# Design review: a nanobody against RL22

The target is RL22 from *Hepatospora eriocheir*, possibly a single domain of it.

Target sequence: MSNSEVLNQNDERTFTVNFKNQVEDGLITSQSLIDFLKDKVKIRNRKEVAMNEIAYVDNETGINIVTKRENLHKQNLKKYLQRFLKTKGYGQFCRVSGDGSDLIEFQYRNVQQEETNEQ

Starting nanobody, numbered sequentially along the chain: QVQLQESGGGLVQAGGSLKLSCTASGLTSSINVMGWFRQIARKKREFVASINIARGETNYLDSVKGRFIISRDDAKNTLYLQMNSLKPEDTAVYYCAALTLEYVGGRLIRRRYWGQGTQVTVSS

The two are predicted to dock like this:
């Protein structure tokens, strides 16, 4: 732990953020979220530390965020994610959901209809 | 419903430029996002660029950032894609897309619309 290891599996946390519908609808891309997080997320009030200690992995319909448990708490991550949606102009349509697990999802607010494909 | 009509495709040499247009008609007041997707032969349709209609916020595929510029003329209900520094790998059918988002009785109704597509061919 104290040597040169940056991450180990016992101290590591992986968040999964899913937003398949929003990607398919053209609202966002996984890379646009990754770029936002790299630009905004700080560890110990330092962006350089966050860039070195957080890994962002594109998984087509979302991203995975891998870091030490002490580096990023779920509540803070959800705040960054909601800020992302607001900055992109989708705050009134989408919310950030997550129920005590490491899974986080963007959801359209109050959707009652199945997904439609026009025409 | 919304109808989308693309234009501006064609043949261009590598390093050249094209400007695509997409005019929206019909029930356009509910359009919240417009964008461009492309279909490269024998591949899945991929996202290229989008714009939030109300806020003007844009998204781009990483490989086109700095080369392509999405914009909109609100008065004409027309979406543009300025394509600069074109490469042969940009060869594709380009589709205009619109997403409508509307609250009706507290329910969010979302729909996607596609144009017919316009061919862009970039020769080396």
């Amino acid at each position: 732990m104290s040597n040169s290891e940056v991450l180990n599996q016992n101290d590591e946390r992986t968040f999964t953020v899913n937003f398949k519908n929003q990607v398919e609808d053209g609202l966002i891309t996984s890379q646009s979220l990754i770029d936002f997080l790299k630009d905004k997320v700080k560890i110990r009030n330092r962006k350089e530390v966050a860039m070195n200690e957080i890994a962002y992995v594109d998984n087509e319909t979302g991203i995975n965020i891998v870091t030490k448990r002490e580096n990023l708490h779920k509540q803070n991550l959800k705040k960054y994610l909601q800020r992302f949606l607001k900055t992109k102009g989708y705050g009134q349509f989408c919310r950030v959901s997550g129920d005590g697990s490491d899974l986080i999802e963007f959801q359209y607010r109050n959707v009652q209809q199945e997904e439609t494909n026009e025409q | 419903q919304v109808q989308l009509q693309e234009s501006g495709g064609g043949l261009v040499q590598a390093g050249g430029s094209l400007k695509l247009s997409c005019t929206a008609s019909g029930l356009t007041s509910s359009i919240n996002v417009m964008g461009w997707f492309r279909q490269i032969a024998r591949k899945k349709r991929e996202f290229v660029a989008s714009i939030n209609i109300a806020r003007g916020e844009t998204n781009y595929l990483d490989s086109v950032k700095g080369r392509f510029i999405i914009s909109r003329d609100d008065a004409k209900n027309t979406l543009y894609l300025q394509m600069n520094s074109l490469k042969p790998e940009d060869t594709a059918v380009y589709y205009c897309a619109a997403l409508t988002l509307e609250y009706v009785g507290g329910r969010l109704i979302r729909r996607r619309y596609w144009g017919q597509g316009t061919q862009v061919t970039v020769s080396s």

The structures and outcomes described here all come from computation, not from measurement.

## Mutant 1: Thr58→Val

Binder Thr58, in CDR2, has no steady contact with the target. In the Thr58→Val variant, the predicted interaction is essentially preserved. Valine makes no steady contact either, which probably explains why exchanging a hydroxyl for a methyl matters little. The replacement is not carried forward.

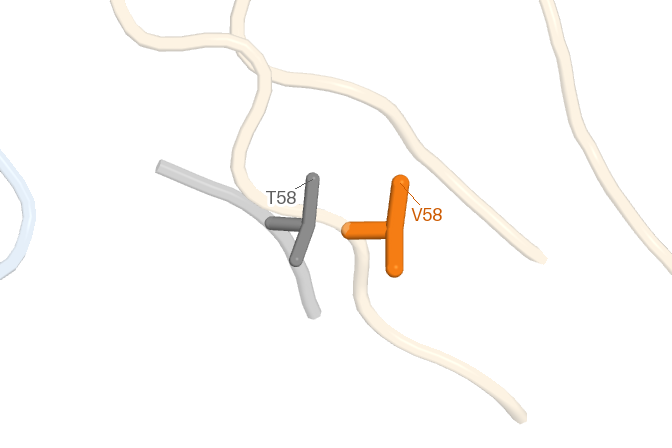
Thr58→Val, with the old side chain gray and the new one orange; target residues, blue in close-ups, are too distant to appear here. Dashes in these pictures mark polar contacts in a single prediction; the text counts only contacts that most of the models share.

## Mutant 2: Arg112→Leu

Binder Arg112, in CDR3, lies against target Asp25 and forms a salt bridge with it. With Arg112→Leu, predicted affinity is greatly diminished versus the starting design, which stays in place. The mutant cannot be placed reliably on the target. Leucine offers a carboxylate neither charge nor hydrogen bonds, so losing the salt bridge is a likely cause.

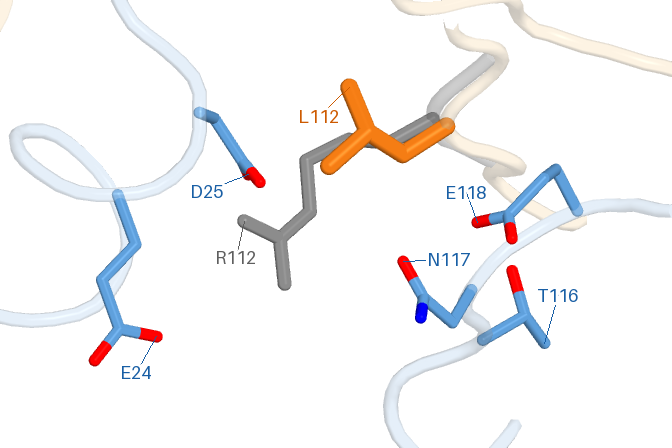
Arg112→Leu laid onto the earlier design's pose, near target Glu24, Asp25 and Asn117.

## Mutant 3: Tyr113→His

Binder Tyr113, in CDR3, makes no lasting target contact. Introduced into this binder, Tyr113→His is a setback for predicted binding and is dropped. The modelled binding mode becomes uncertain. Direct contacts do not explain the loss, though the tyrosine may help support the loop.

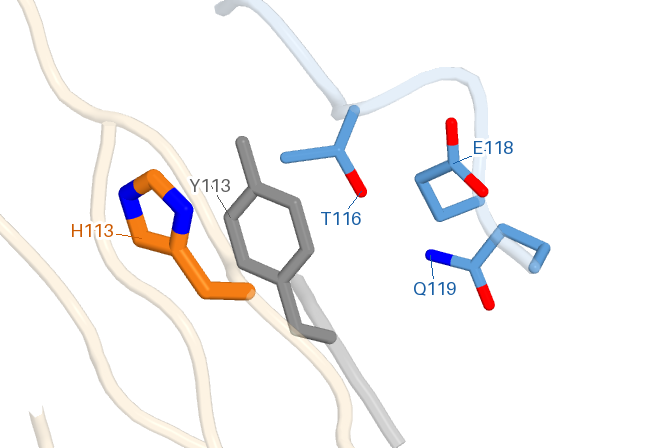
Tyr113→His with target Thr116, Glu118 and Gln119.

## Mutant 4: Gly106→Asp + Arg112→Lys

In the binder's CDR3, Gly106 only grazes target Asn110, while Arg112 pairs with target Asp25. Introducing both replacements raises predicted affinity, making this the best design so far.

Binder Lys112 keeps the packing and salt bridge with target Asp25 and adds a hydrogen bond to the backbone of target Glu24. Binder Asp106 remains marginal, and binder Asp62 comes near the like-charged target Asp58. The added hydrogen bond could explain the gain, but neither replacement is tested alone.

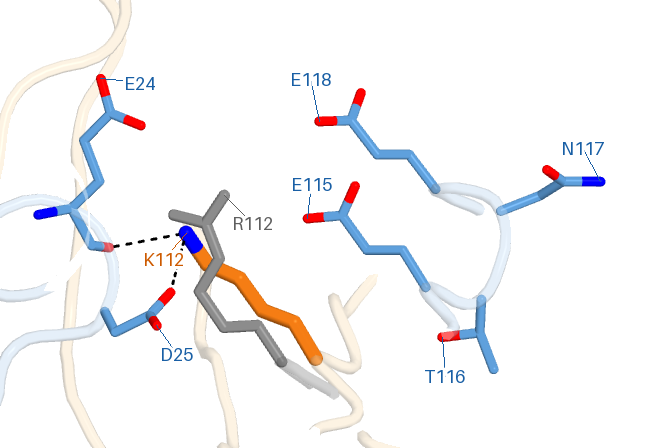
Arg112→Lys with target Glu24, Asp25 and Glu115 through Glu118.

## Mutant 5: Leu99→Val

Binder Leu99, in CDR3, rests against target Asp25. In the Leu99→Val variant, the modelled interaction is strengthened, and it becomes the best design so far. Valine keeps the same contact, and the close approach of binder Asp62 to target Asp58 disappears. A shorter side chain may let the target's aspartate settle more comfortably against CDR3, although the local contacts show no clear cause.

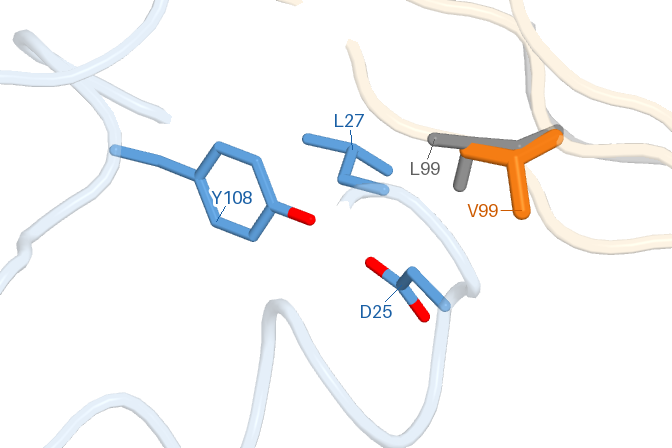
Leu99→Val with target Asp25, Leu27 and Tyr108.

## Mutant 6: Ser50→Ala + Asn59→Ala + Leu101→Phe + Tyr103→Ile

Binder Ser50 and Asn59, in CDR2, hydrogen-bond to the backbones of target Gly26 and Leu27, respectively. In CDR3, Leu101 contacts target Phe93 and Tyr108, while Tyr103 meets the same phenylalanine and bonds to the backbone of target Gln92.

Predicted affinity falls far below that of the best design so far, and the set is discarded. No dependable binding geometry emerges. Removing the polar groups that hold the target's backbone is a plausible cause, but the bulkier Phe101 in the binder could also contribute.

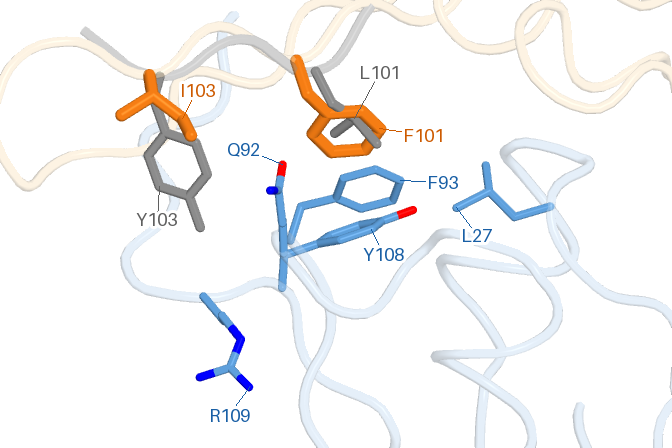
Leu101→Phe + Tyr103→Ile with target Leu27, Gln92, Phe93 and Tyr108.

## Mutant 7: Ser50→Lys

Binder Ser50 sits directly against target Gly26 and bonds to its backbone. Ser50→Lys is a severe setback for predicted binding and is not kept. The complex has no well-defined arrangement. Serine can hydrogen-bond in very little space, and a long, charged lysine probably cannot fit so close to the target's main chain.

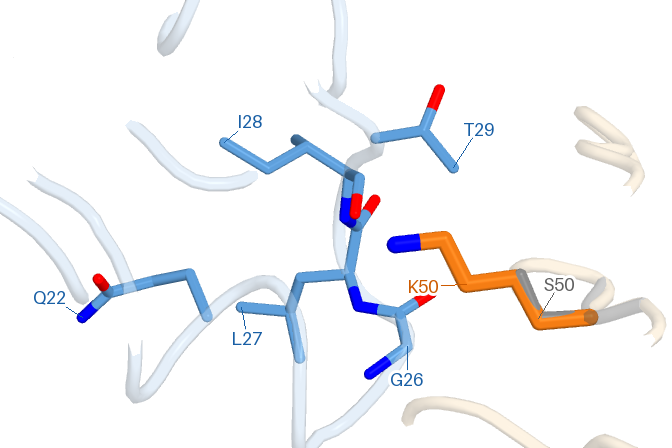
Ser50→Lys laid onto the earlier design's pose, near target Gln22 and Gly26 through Thr29.

## Mutant 8: Glu57→Asp

Binder Glu57, in CDR2, forms a salt bridge with target Lys88 in the best design so far. Introducing Glu57→Asp keeps predicted affinity about level, and this mutant is not adopted. The shorter aspartate has no steady target contact, and binder Arg107 also loses its contact with target Gln112. Both interactions therefore appear dispensable.

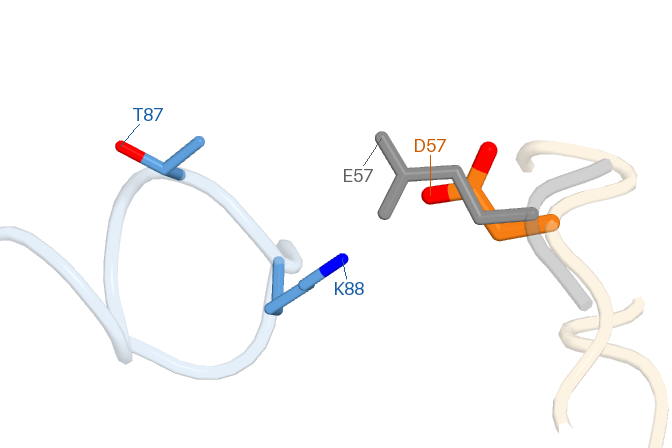
Glu57→Asp with target Thr87 and Lys88.

## Mutant 9: Asn59→Ser + Leu108→Ile

Binder Asn59 bonds to the backbone of target Leu27 and touches target Thr29. Binder Leu108, in CDR3, lies against target Phe93, Tyr108 and Val111, and its backbone bonds to those of target Asn110 and Gln112.

In this variant, the predicted interaction is greatly weakened, so neither replacement is retained. Its position on the target is unresolved. Serine may be too short to reach the backbone that asparagine holds, and isoleucine's branching may disturb CDR3, but the effects cannot be separated.

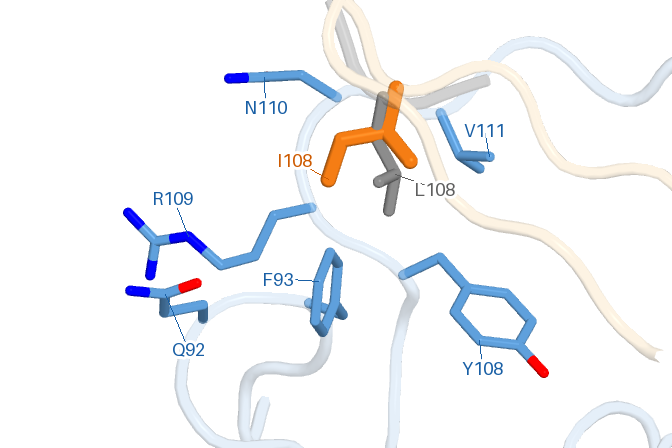
Binder Leu108→Ile with target Phe93 and Tyr108 through Val111.

## Mutant 10: Arg107→Asp

Binder Arg107, in CDR3, leans on target Gln112. With Arg107→Asp, computed affinity is diminished versus the best design so far, which stands.

Aspartate keeps that contact and adds a hydrogen bond to the glutamine, while binder Arg110 gains a salt bridge with target Glu115. However, a backbone hydrogen bond between binder Asp106 and target Asn110 is lost. The charge reversal may shift the loop at a cost that the new polar contacts do not repay.

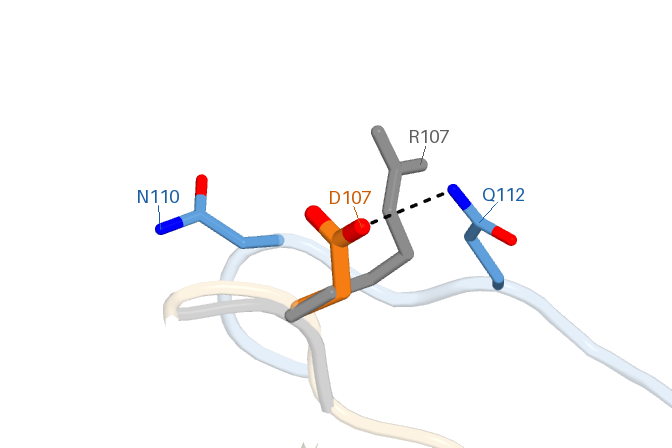
Arg107→Asp with target Asn110 and Gln112.

## Mutant 11: Ser30→Gly + Glu57→Asp + Val104→Ile + Leu108→Pro

Binder Ser30 in CDR1 and Val104 in CDR3 have no steady target contacts. Binder Glu57 pairs with target Lys88, and binder Leu108 engages target Phe93 and the stretch from Tyr108 to Gln112. Together, the replacements are an improvement for predicted binding and give a new best design so far.

Binder Pro108 rests on target Phe93, Arg109 and Asn110, without leucine's backbone hydrogen bonds. Binder Gly30 and Ile104 remain out of steady contact, and Asp57 only brushes target Lys88. Elsewhere, binder Ile31 gains packing against target Tyr90 and Phe93, and binder Arg55 bonds to the backbone of target Lys88. Binder Phe47, Asp106 and Arg107 lose their respective interactions with target Thr29, Asn110 and Gln112.

Proline may stiffen CDR3 in a shape that favors the target's aromatic patch, though no single replacement can be credited.

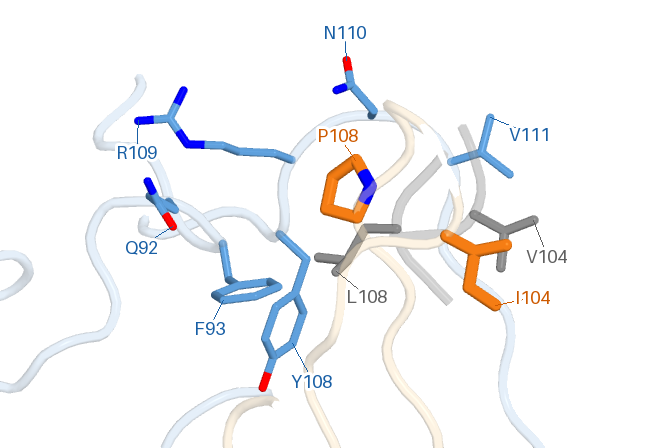
Leu108→Pro + Val104→Ile with target Gln92, Phe93, Arg109 and Asn110.

## Mutant 12: Asn59→Thr

Binder Asn59 now bonds to the backbones of target Gly26 and Leu27 and lies against target Ile28 and Thr29. Introducing Asn59→Thr sharply lowers predicted affinity, so asparagine stays. No reliable docked structure results. Threonine is polar too, but it probably lacks the amide's reach, and its branched shape may crowd the target loop.

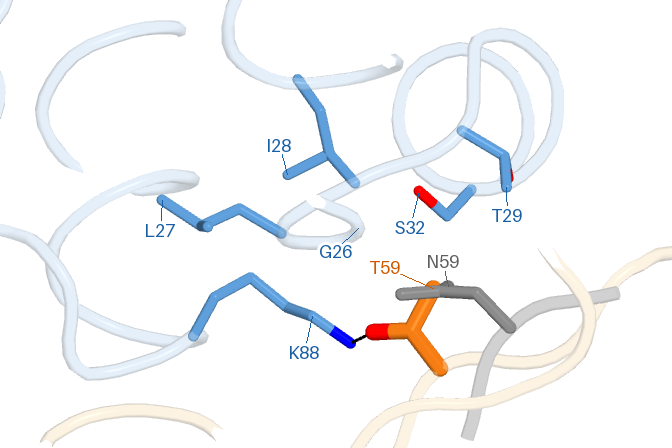
Asn59→Thr with target Gly26 through Thr29, Ser32 and Lys88.

## Mutant 13: Gly30→Ser + Val99→Leu + Tyr103→Trp + Arg111→Asn

Binder Gly30 has no steady contact, Val99 touches target Asp25, and CDR3 Arg111 skims target Gln113. Binder Tyr103 lies against target Gln92 and Phe93 and bonds to the glutamine's backbone. In this variant, the modelled interaction is greatly weakened, and the replacements are set aside.

Binder Trp103 loses the hydrogen bond and scarcely reaches either partner. Binder Leu99 meets target Leu27, binder Asn111 grazes target Glu114, and binder Ser30 stays uninvolved. The contacts that binder Ile31 and Arg55 gained in mutant 11 disappear. Larger side chains at binder positions 99 and 103 may unseat the interface, though neither is isolated here.

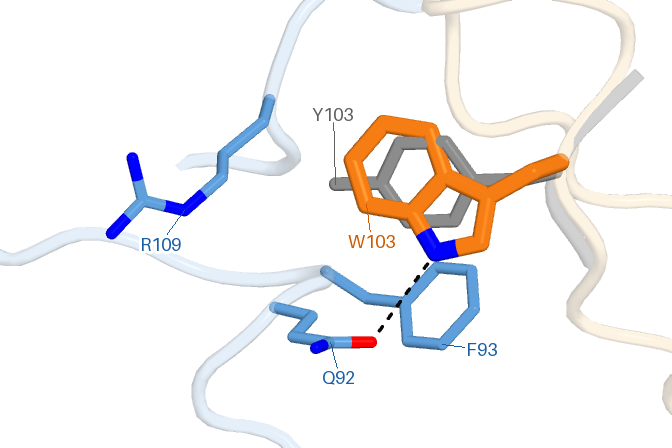
Tyr103→Trp with target Gln92, Phe93 and Arg109.

## Mutant 14: Ile31→Thr + Asn59→Gly + Arg111→Tyr + Tyr113→Arg

Binder Ile31, in CDR1, contacts target Tyr90 and Phe93, while binder Asn59 holds the target loop from Gly26 to Thr29. Binder Arg111 and Tyr113 lightly touch target Gln113 and Asn117, respectively. Predicted affinity is diminished versus the best design so far, which is unchanged.

Binder Thr31 and Gly59 make only glancing contacts, and Tyr111 and Arg113 make no steady ones. Binder Val99 gains contact with target Leu27. The loss plausibly reflects thinner hydrophobic packing and the missing bonds to the target's backbone.

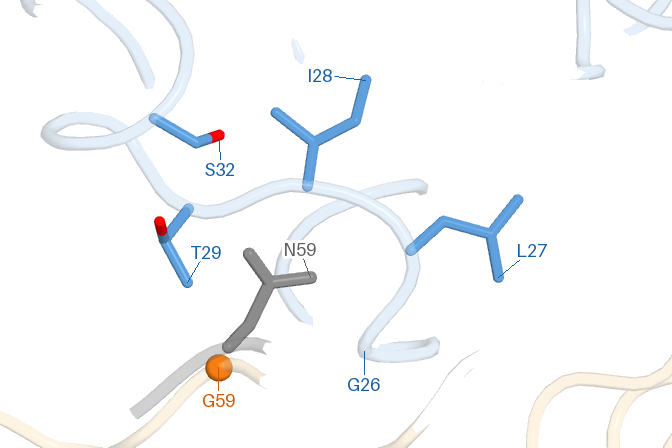
Asn59→Gly with target Gly26 through Thr29 and Ser32.

## Mutant 15: Asn52→Tyr + Val99→Leu + Ile109→Val + Lys112→Gly

Binder Asn52, in CDR2, hydrogen-bonds to target Tyr90. In CDR3, Val99 touches target Asp25, Ile109 brushes target Val111 and Gln113, and Lys112 holds target Asp25 and the Glu24 backbone.

This combination is a major setback for predicted binding and is not carried forward. Its placement is too uncertain to assign contacts. Losing the lysine's charge is a likely contributor, in line with mutant 2, but the other replacements may add to the damage.

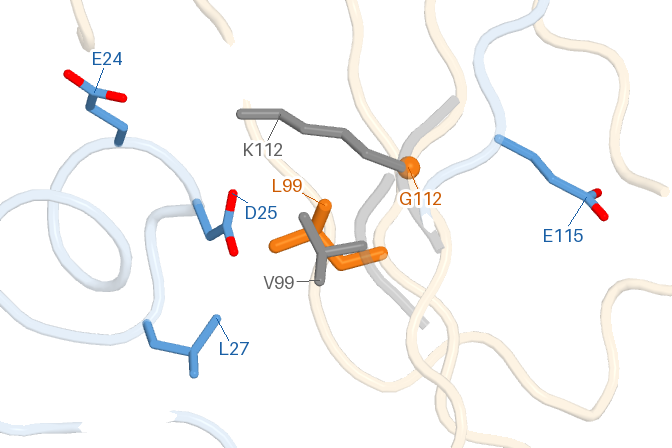
Lys112→Gly + Val99→Leu laid onto the earlier design's pose, near target Glu24, Asp25 and Leu27.

## Mutant 16: Lys112→Asn

Binder Lys112 supplies a salt bridge to target Asp25 and a hydrogen bond to the backbone of target Glu24. Introducing Lys112→Asn greatly lowers predicted affinity, and lysine is retained. The mutant finds no convincing binding mode. Asparagine is short and neutral, which suggests that polarity cannot stand in for reach and positive charge here.

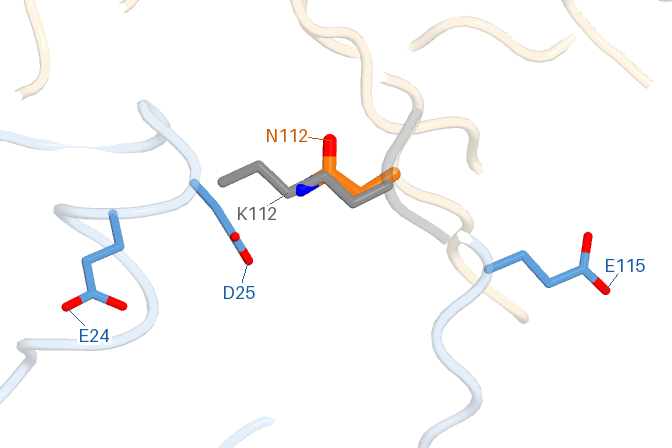
Lys112→Asn laid onto the earlier design's pose, near target Glu24, Asp25 and Glu115.

## Ser30→Gly + Glu57→Asp + Leu99→Val + Val104→Ile + Gly106→Asp + Leu108→Pro + Arg112→Lys

The best design overall is mutant 11, which also carries the replacements from mutants 4 and 5. Its predicted binding is far better than the starting design's, and its interface is modelled with confidence.

Final sequence: QVQLQESGGGLVQAGGSLKLSCTASGLTSGINVMGWFRQIARKKREFVASINIARGDTNYLDSVKGRFIISRDDAKNTLYLQMNSLKPEDTAVYYCAAVTLEYIGDRPIRRKYWGQGTQVTVSS

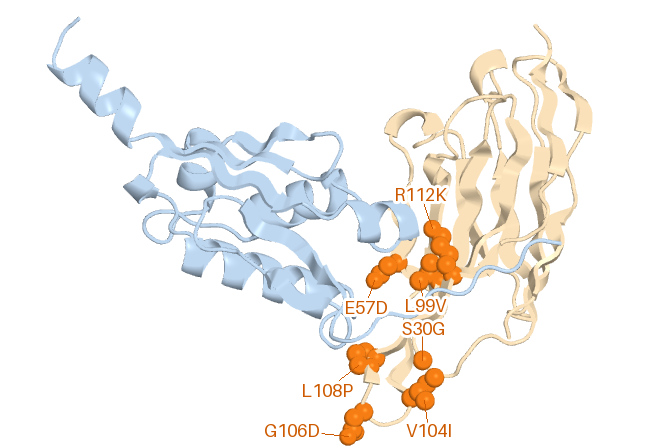
The whole final complex, with the target pale blue, the binder pale orange and side chains that differ from the start as orange spheres.

## What this target wants from a binder

At target Asp25, the predictions favor long, positive side chains, supplied by binder Arg110 and Lys112, with a compact valine nearby at position 99. Every mutant with a neutral residue at binder position 112 fares far worse.

The backbone of target Gly26 and Leu27 favors closely fitted polar partners, namely binder Ser50 and Asn59. Avoid a long, charged residue at position 50, and keep the amide at 59, since every mutant lacking it loses predicted affinity.

Target Tyr90 and Phe93 favor hydrophobic cover, provided by binder Ile31, Val33, Leu101, Tyr103 and Pro108, with hydrogen bonds from binder Asn52, Arg55 and Tyr103 around the patch. This preference is less certain, as it rests on modelled contacts and combined replacements.

The salt bridge to target Lys88 appears optional, but peripheral positions are not all free to change: the predictions disfavor aspartate at binder position 107 despite its added contacts, and histidine at 113 although the tyrosine it replaces has no firm hold on the target.